Researcher: The target, a bacterial Rrf2 family transcriptional regulator, has just one tryptophan, and it sits in a helix at the binding site.

The target's sequence is: MITITSKSRYAVSALVELARLGAGPGEKPVPIAELARRRNIPLQFLEQLFATLRRAGVLQSQRGVKGGYTFMKDPGELKLLEVVELLDGEVGAEAKDAGGVWSEAVEALRAVLGGTTVGDVLQQEAEAAGGQMYHI

The starting design, an 81-residue minibinder, is: MIKKLKKEIKKLKKSKKYSHFLKVLEKLLEIIEKEENEESKIAEEMIEYALDIIEKNEKKGSFNYLDIIFAIIEIFNFLMN

Co-folded model of the target and the binder:
């Protein structure tokens, strides 16, 4: 009914890093090996995830020495729900007919995922890092 | 444990930051409250873990969306399978 795998966790982590490095639409691409290194993701696994996201129009790639990936969609507008459903399928598709508390729980989960962007996660990570300024 | 978890959720609701996450956890708690079996006891512990993450983030004045979101997702994966 709901099957969200480690694909989604790794993909969101790498997308947040891509956003942190400033690879928005029209910006300098980031090599996928750099993202894998920075977020401690197996390179071949991340290549598969990003190929799927490129085919879906979330990312675009460039070849060559200075090649890599950029967002095609603004990360401030890229909902986590979109990423999760591209990689793991529709969240709670079968629960719609279950009704009651299960339907409400699934809708609440969908609201969290659909109300949170890659940019929101980046902002929260930046605030956590900046919170150390009192000690550094 | 369910009574304790309801109390903890009410306490954390004072902060508006977590309202969407707390709503999910409340609904999951309603589901397991109606079932008194081994699966519901495990799910209670998973809900407690998710609430501990939220509480720690509130004390630090920061918020880790990914840790909380995926802790909640694990509860759904457990109960739905």
């Amino acid at each position: 009914m709901i099957t969200i795998t480690s694909k989604s966790r790794y993909a969101v982590s790498a997308l947040v890093e891509l956003a942190r490095l400033g690879a928005g639409p029209g910006e300098k691409p980031v090599p996928i090996a750099e993202l894998a290194r920075r977020r401690n993701i197996p390179l071949q696994f991340l290549e598969q995830l990003f190929a799927t996201l490129r085919r879906a129009g979330v990312l675009q790639s460039q070849r060559g020495v200075k090649g890599g990936y950029t967002f095609m969609k603004d990360p401030g507008e890229l909902k986590l729900l979109e990423v999760v459903e591209l990689l793991d399928g529709e969240v709670g598709a079968e629960a719609k007919d279950a009704g009651g508390v299960w339907s409400e729980a699934v809708e609440a989960l969908r609201a969290v995922l659909g109300g949170t962007t890659v940019g929101d996660v980046l902002q929260q990570e930046a605030e956590a890092a900046g919170g150390q300024m009192y000690h550094i | 444990m369910i009574k304790k978890l309801k109390k903890e959720i009410k306490k954390l609701k004072k902060s508006k930051k977590y309202s969407h996450f707390l709503k999910v956890l409340e609904k999951l708690l309603e589901i397991i409250e109606k079932e008194e079996n081994e699966e519901s006891k495990i799910a209670e512990e998973m809900i407690e873990y998710a609430l501990d993450i939220i509480e720690k983030n509130e004390k630090k004045g920061s918020f880790n969306y990914l840790d909380i979101i995926f802790a909640i997702i694990e509860i759904f994966n457990f109960l739905m399978n």

How do they meet?

Modeller: All structures and outcomes here are computed, with no binder made or assayed. The binder's second helix lies along the target from Val101 and that tryptophan, Trp102, to Val112. Its fourth helix and the preceding loop span the target from Trp102 to Arg9 and Gln124.

Researcher: What about arginine in place of Lys23 and isoleucine in place of Lys34, in the binder's second helix, with tyrosine in place of Phe76 in the fourth?

Modeller: The modelled interface improves, making this the running best. Ile34 packs against the target's Val101, which lysine only grazed, while Arg23 stays marginal. Tyr76 keeps the target's Val106 and Leu109 but trades Ile2 and Ala105 for Trp102, which also gains a hydrogen bond from the binder's Glu35. Better coverage of this hydrophobic patch may explain the gain, though the edits share the credit.

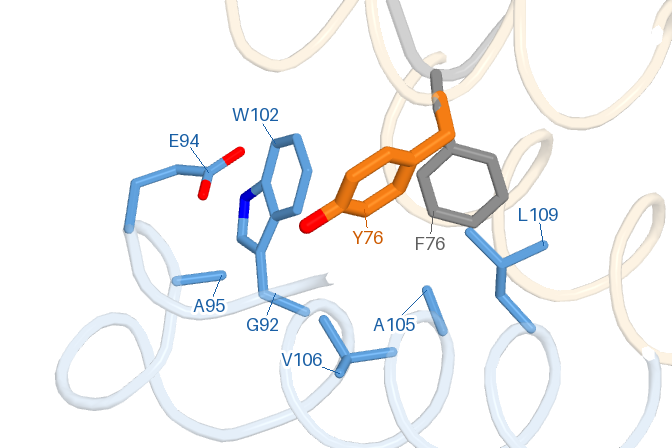
Tyrosine (orange) in place of Phe76 (gray), with target residues including Trp102, Val106 and Leu109 in blue. Here and below, any dashes link polar atoms that lie close in one sampled model; the text counts only contacts that most of the models share.

Researcher: And glutamine in place of the loop's Phe63, valine in place of Phe70 and tryptophan in place of Met80?

Modeller: This candidate underperforms in silico. Trp80 keeps methionine's partners and adds the target's Met1 and Ala98, and Gln63 adds Ala128. But Val70 loses the target's Ser8, and the binder's Tyr65 leaves Val121. Extra contacts at the edges apparently do not compensate.

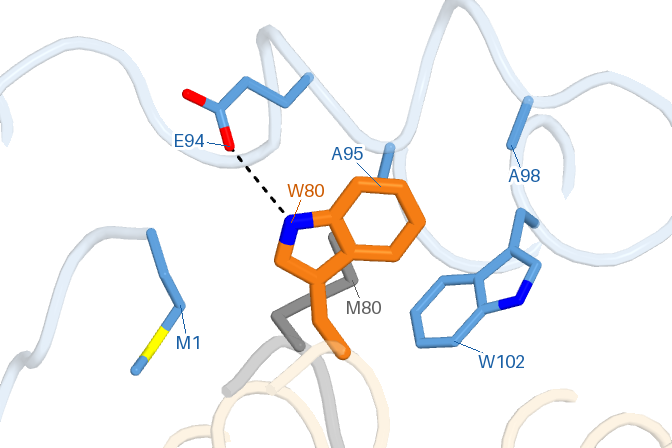
Tryptophan in place of Met80, near the target's Met1, Ala98 and Trp102.

Researcher: How about glycine in place of Val24, glutamine in place of Ile72 and alanine in place of Tyr76?

Modeller: It is a far poorer predicted binder, with no reliable binding arrangement. Val24 and Tyr76 both rested on the target's Leu109, and Ile72 brushed it. Stripping so much nonpolar surface probably leaves that leucine uncovered, and glycine may also loosen the second helix.

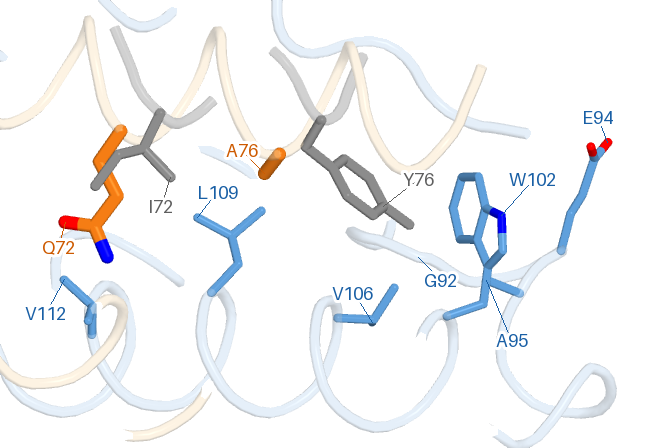
Alanine in place of Tyr76 and glutamine in place of Ile72, with the target's Trp102, Val106 and Leu109.

Researcher: What comes of tryptophan in place of Lys27 and tyrosine in place of Leu79?

Modeller: The modelled interface deteriorates sharply, and the binder's position becomes uncertain. Lys27 formed a salt bridge with the target's Glu104, and Leu79 leaned on Trp102. Tryptophan cannot supply that charge, and either larger ring may crowd its surroundings.

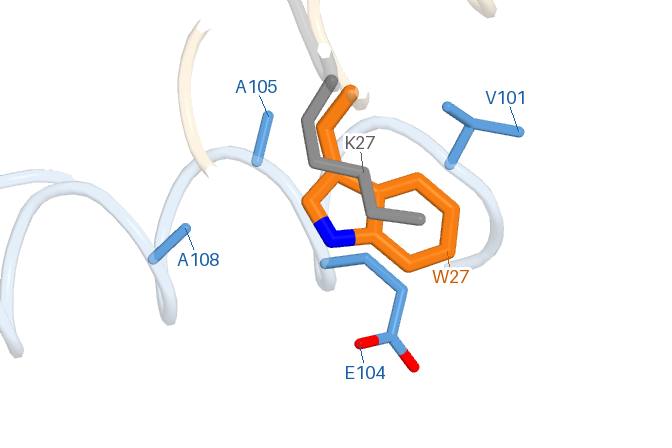
Tryptophan in place of Lys27, beside the target's Glu104 and Ala105.

Researcher: In the fourth helix, what about leucine in place of Tyr65, serine in place of Leu66 and aspartate in place of Ile73?

Modeller: That underperforms badly in silico, again without a trustworthy placement. Tyr65 lay against the target's Thr116, Val121 and Gln124, Leu66 against Val12 and Val121, and Ile73 near Leu109 and Leu113. A small polar group and a charge probably suit those greasy neighbours poorly.

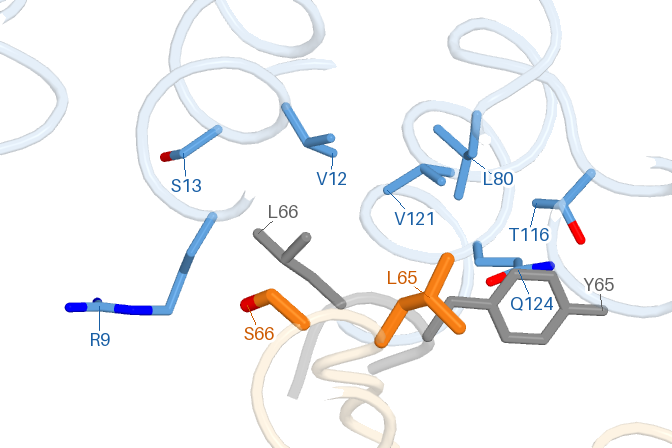
Leucine in place of Tyr65 and serine in place of Leu66, with the target's Val12, Val121 and Gln124.

Researcher: And leucine in place of Tyr65 with methionine in place of Leu66 and arginine in place of His20?

Modeller: This is a better predicted binder and becomes the running best. His20 hardly reached the target's Val112, whereas Arg20 packs against it and hydrogen-bonds to its backbone and to Thr116. Leu65 adds the target's Asp120 and Ile136, plus a backbone hydrogen bond to Gln124. Long, flexible Met66 keeps Val12 and Val121 while reaching Arg9 and Ser13. Since Leu65 is tolerated here, the preceding collapse more likely stems from Ser66 or Asp73.

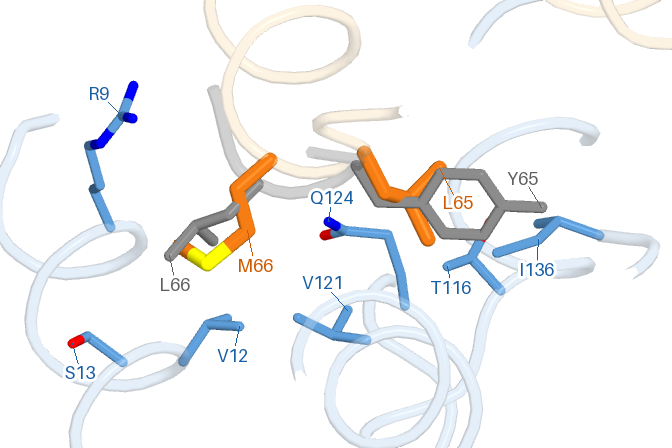
Leucine in place of Tyr65 and methionine in place of Leu66, among the target's Val12, Ser13, Val121 and Gln124.

Researcher: What happens with glutamate in place of Lys27, isoleucine in place of Leu65 and histidine in place of Phe70?

Modeller: The modelled interface deteriorates. Glu27 turns the salt bridge with the target's Glu104 into a meeting of like charges. Ile65 loses Asp120, Ile136 and the backbone bond to Gln124, and His70 loses Ser8. Any of these could contribute.

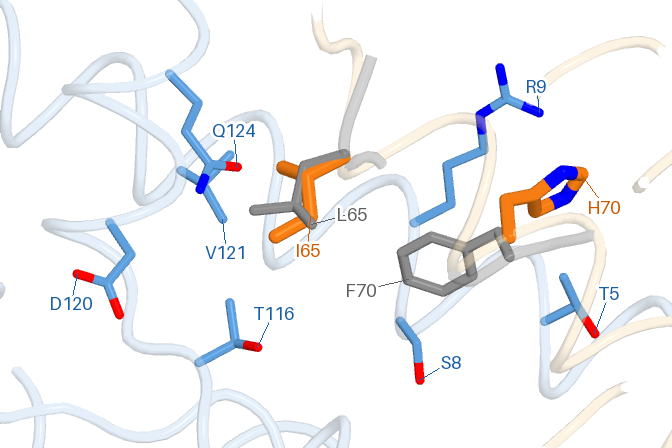
Isoleucine in place of Leu65 and histidine in place of Phe70, with the target's Ser8, Arg9, Asp120 and Gln124.

Researcher: Suppose we have aspartate in place of the loop's Gly61, proline in place of Asp67 and phenylalanine in place of Tyr76?

Modeller: The result is a poorer predicted binder. Phe76 returns to the target's Ile2 and Ala105, giving up Trp102. Pro67 forfeits a salt bridge to Arg9, although the binder's Glu74 picks one up, and proline may strain the fourth helix. Asp61 finds no lasting partner.

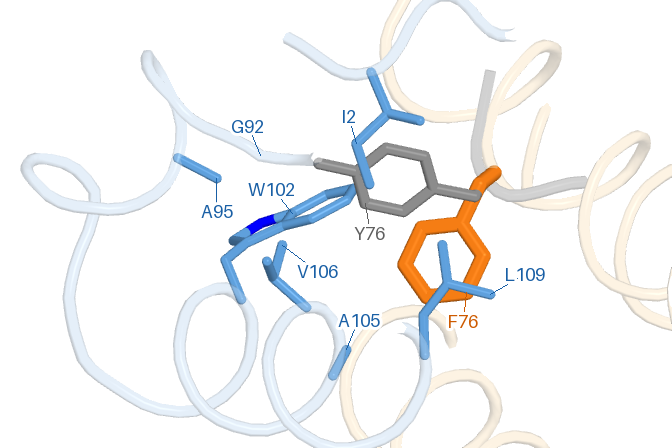
Phenylalanine in place of Tyr76, with the target's Ile2, Trp102 and Ala105.

Researcher: What about leucine in place of Phe63, glutamate in place of Phe70 and serine in place of Tyr76?

Modeller: It underperforms by a wide margin in silico. Glu70 gains a salt bridge to the target's Arg9 but loses Ser8, and Leu63 loses Ile136 and a backbone bond to Gln124. Ser76 scarcely reaches Trp102 and abandons Val106 and Leu109, probably leaving a hollow that the new charge pair cannot offset.

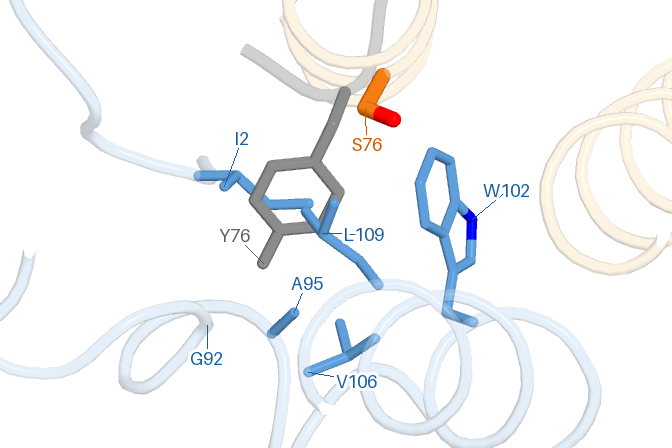
Serine in place of Tyr76, facing the target's Trp102, Val106 and Leu109.

Researcher: And valine in place of Phe63, proline in place of Leu65 and tyrosine in place of Ile72?

Modeller: The modelled interface deteriorates greatly as the binder shifts. Pro65 leaves the target's Asp120 and Val121 for Glu125 and Ala128, and Val63 moves to Tyr134. Tyr72 packs against Leu109 and Val112, but the binder's Phe21 loses Val112, and the hydrogen bonds to Thr116 and Trp102 vanish. The bulkier ring or the proline may force the move.

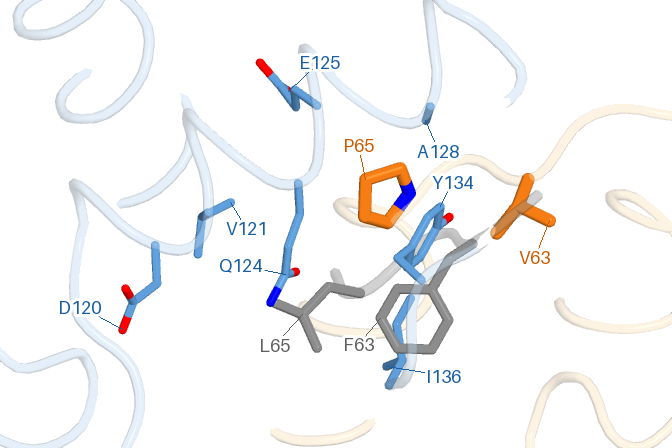
Proline in place of Leu65 and valine in place of Phe63, with the target's Gln124, Ala128 and Tyr134.

Researcher: How does the design fare with glutamate in place of Lys27, valine in place of Ile31 and lysine in place of Leu79?

Modeller: It is a much poorer predicted binder, with no dependable docking. Ile31 and Leu79 both flanked the target's Trp102, and one shrinks while the other becomes charged. That plausibly compounds the loss of Lys27's pairing with Glu104.

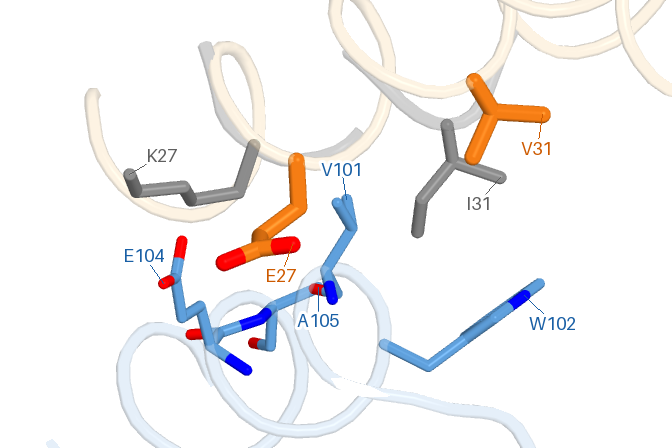
Glutamate in place of Lys27 and valine in place of Ile31, laid onto the earlier pose beside the target's Trp102 and Glu104.

Researcher: What of glutamate in place of Arg20 with proline in place of Asp67?

Modeller: This candidate underperforms heavily in silico. Glu20 only skims the target's Ala111 and Val112, without arginine's hydrogen bonds. Pro67 again drops the salt bridge to Arg9, and neighbouring Met66 slips off Arg9 and Ser13. Both helices seem to lose an anchor.

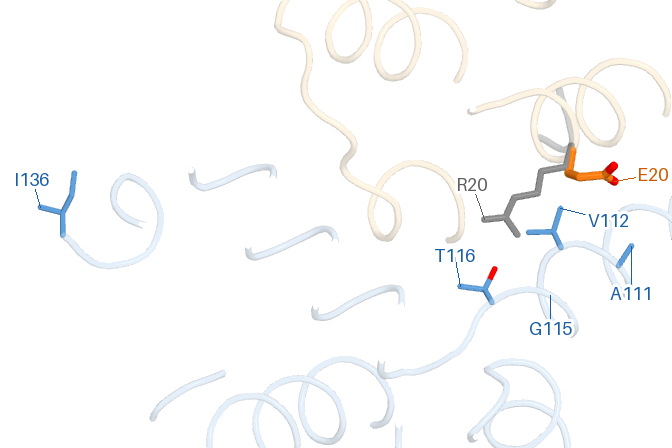
Glutamate in place of Arg20, near the target's Val112 and Thr116.

Researcher: And leucine in place of Phe70 with lysine in place of Tyr76?

Modeller: The modelled interface deteriorates. Leu70 holds the target's Arg9 but not Ser8. Lys76 leaves Trp102 and Val106 for Val84, Val91 and a salt bridge with Asp88. The binder shifts, pulling Arg20 and Phe21 off the target's Val112, so the new charge pair appears to come at the expense of the original fit.

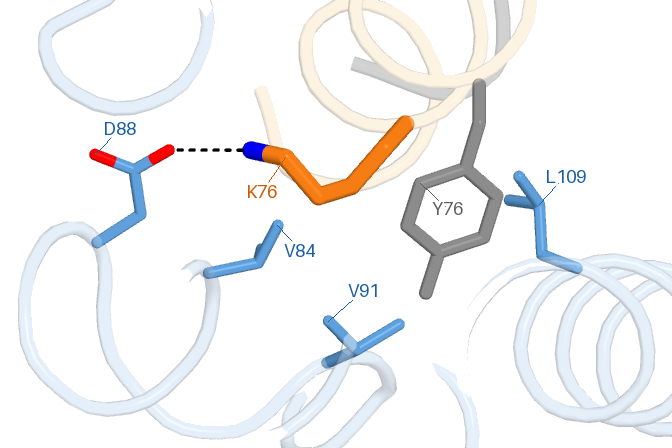
Lysine in place of Tyr76, with the old binder laid onto the new pose, near the target's Val84, Asp88 and Val91.

Researcher: What about alanine in place of Val24 and valine in place of Ile73?

Modeller: The two designs are about level in silico, so the running best stays. Ala24 keeps the target's Ala108 but loses Leu109, and Val73 exchanges Leu113 for Ile4. Elsewhere, the binder's Arg23 gains a salt bridge to Glu107 while Glu35 loses Trp102. Modest nonpolar trimming seems tolerable here.

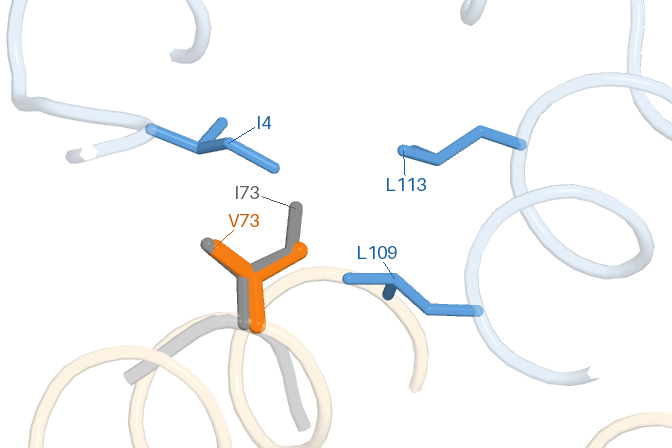
Valine in place of Ile73, with the target's Ile4, Leu109 and Leu113.

Researcher: In the loop, how about asparagine in place of Ser62 and valine in place of Phe63?

Modeller: This candidate outperforms the running best in silico and replaces it. Ser62 had no steady partner, but Asn62 packs against the target's Gln124 and hydrogen-bonds to both its side chain and backbone. Val63 gives up phenylalanine's backbone bond there and its contact with Ile136. Pairing amide with amide is a plausible benefit, though neither edit appears alone.

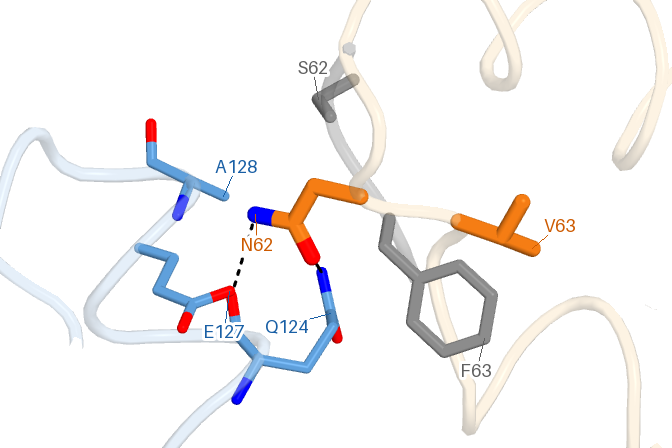
Asparagine in place of Ser62 and valine in place of Phe63, with the old binder laid onto the new pose, beside the target's Gln124.

Researcher: And glutamine in place of Leu65 with aspartate in place of Glu74?

Modeller: That makes a poorer predicted binder. Gln65 keeps the target's Gln124 but loses Asp120 and Val121, and the binder's Asn62 lets go of Gln124. Position 74 makes no steady contact either way, so the lost leucine packing is the likelier cause.

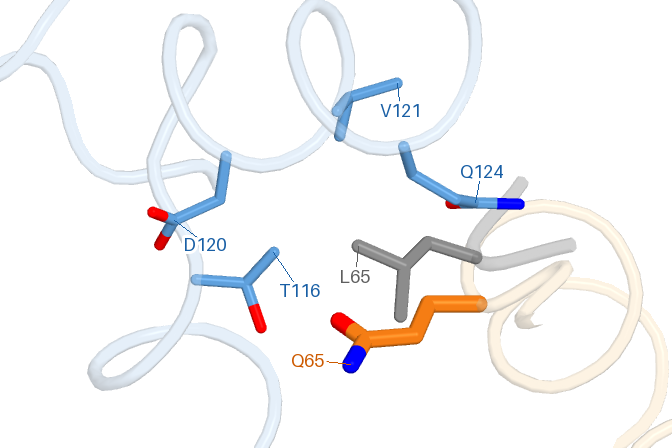
Glutamine in place of Leu65, with the target's Asp120, Val121 and Gln124.

Researcher: What about valine in place of Ile9, in the binder's first helix, and glycine in place of Lys60, in its third?

Modeller: The modelled interface deteriorates. Neither position holds the target before or after, so direct contacts do not explain it. Asn62 does lose the target's Gln124, perhaps because a nearby glycine loosens the loop.

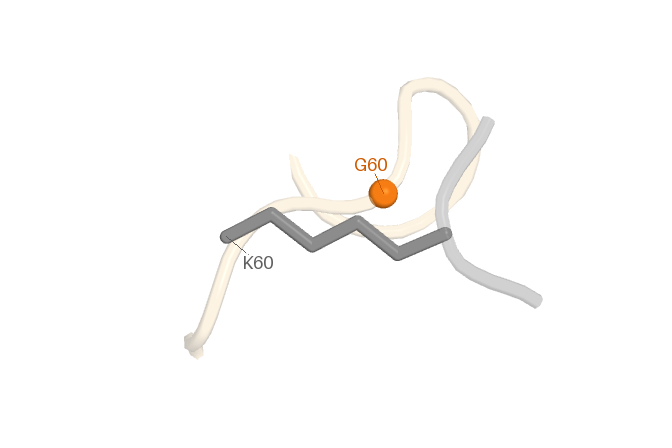
Glycine in place of Lys60, with no target residue close enough to be drawn.

Researcher: Which design comes out best overall?

Modeller: The one carrying forward Arg20, Arg23, Ile34, Asn62, Val63, Leu65, Met66 and Tyr76. It is a far better predicted binder than the start, with a confidently modelled interface.

Its sequence is: MIKKLKKEIKKLKKSKKYSRFLRVLEKLLEIIEIEENEESKIAEEMIEYALDIIEKNEKKGNVNLMDIIFAIIEIYNFLMN

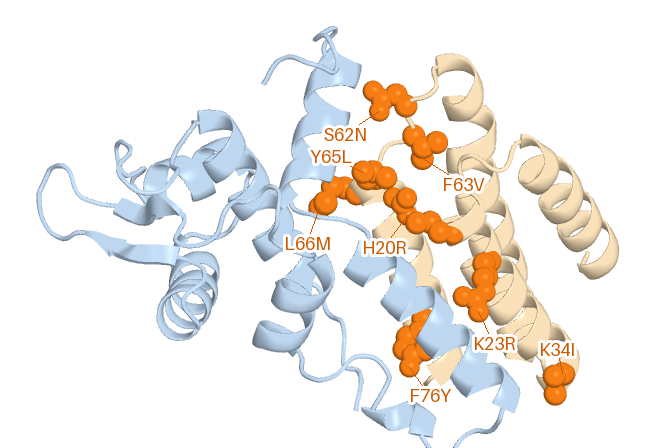
The final complex, target pale blue and binder pale orange, with side chains that differ from the start as orange spheres.

Researcher: So what does this target want from a binder?

Modeller: The predictions favor nonpolar cover for the target's Val101, Trp102, Val106 and Leu109, supplied by the binder's Ile31, Ile34, Tyr76, Leu79 and Met80. Further along, they favor Phe21 against Val112, Leu65 and Met66 around Val121, and Phe70 over Ser8 and Arg9. Polar partners complete the fit: Lys27 for the target's Glu104, Asp67 for Arg9, Asn62 for Gln124, and Arg20 near Val112, although its hydrogen bonds do not persist in the final model.

Because edits come in groups, individual preferences remain inferences. The predictions count against small or charged residues at binder position 76, acids at 20 and 27, proline in the fourth helix, and new salt bridges gained by sacrificing hydrophobic packing.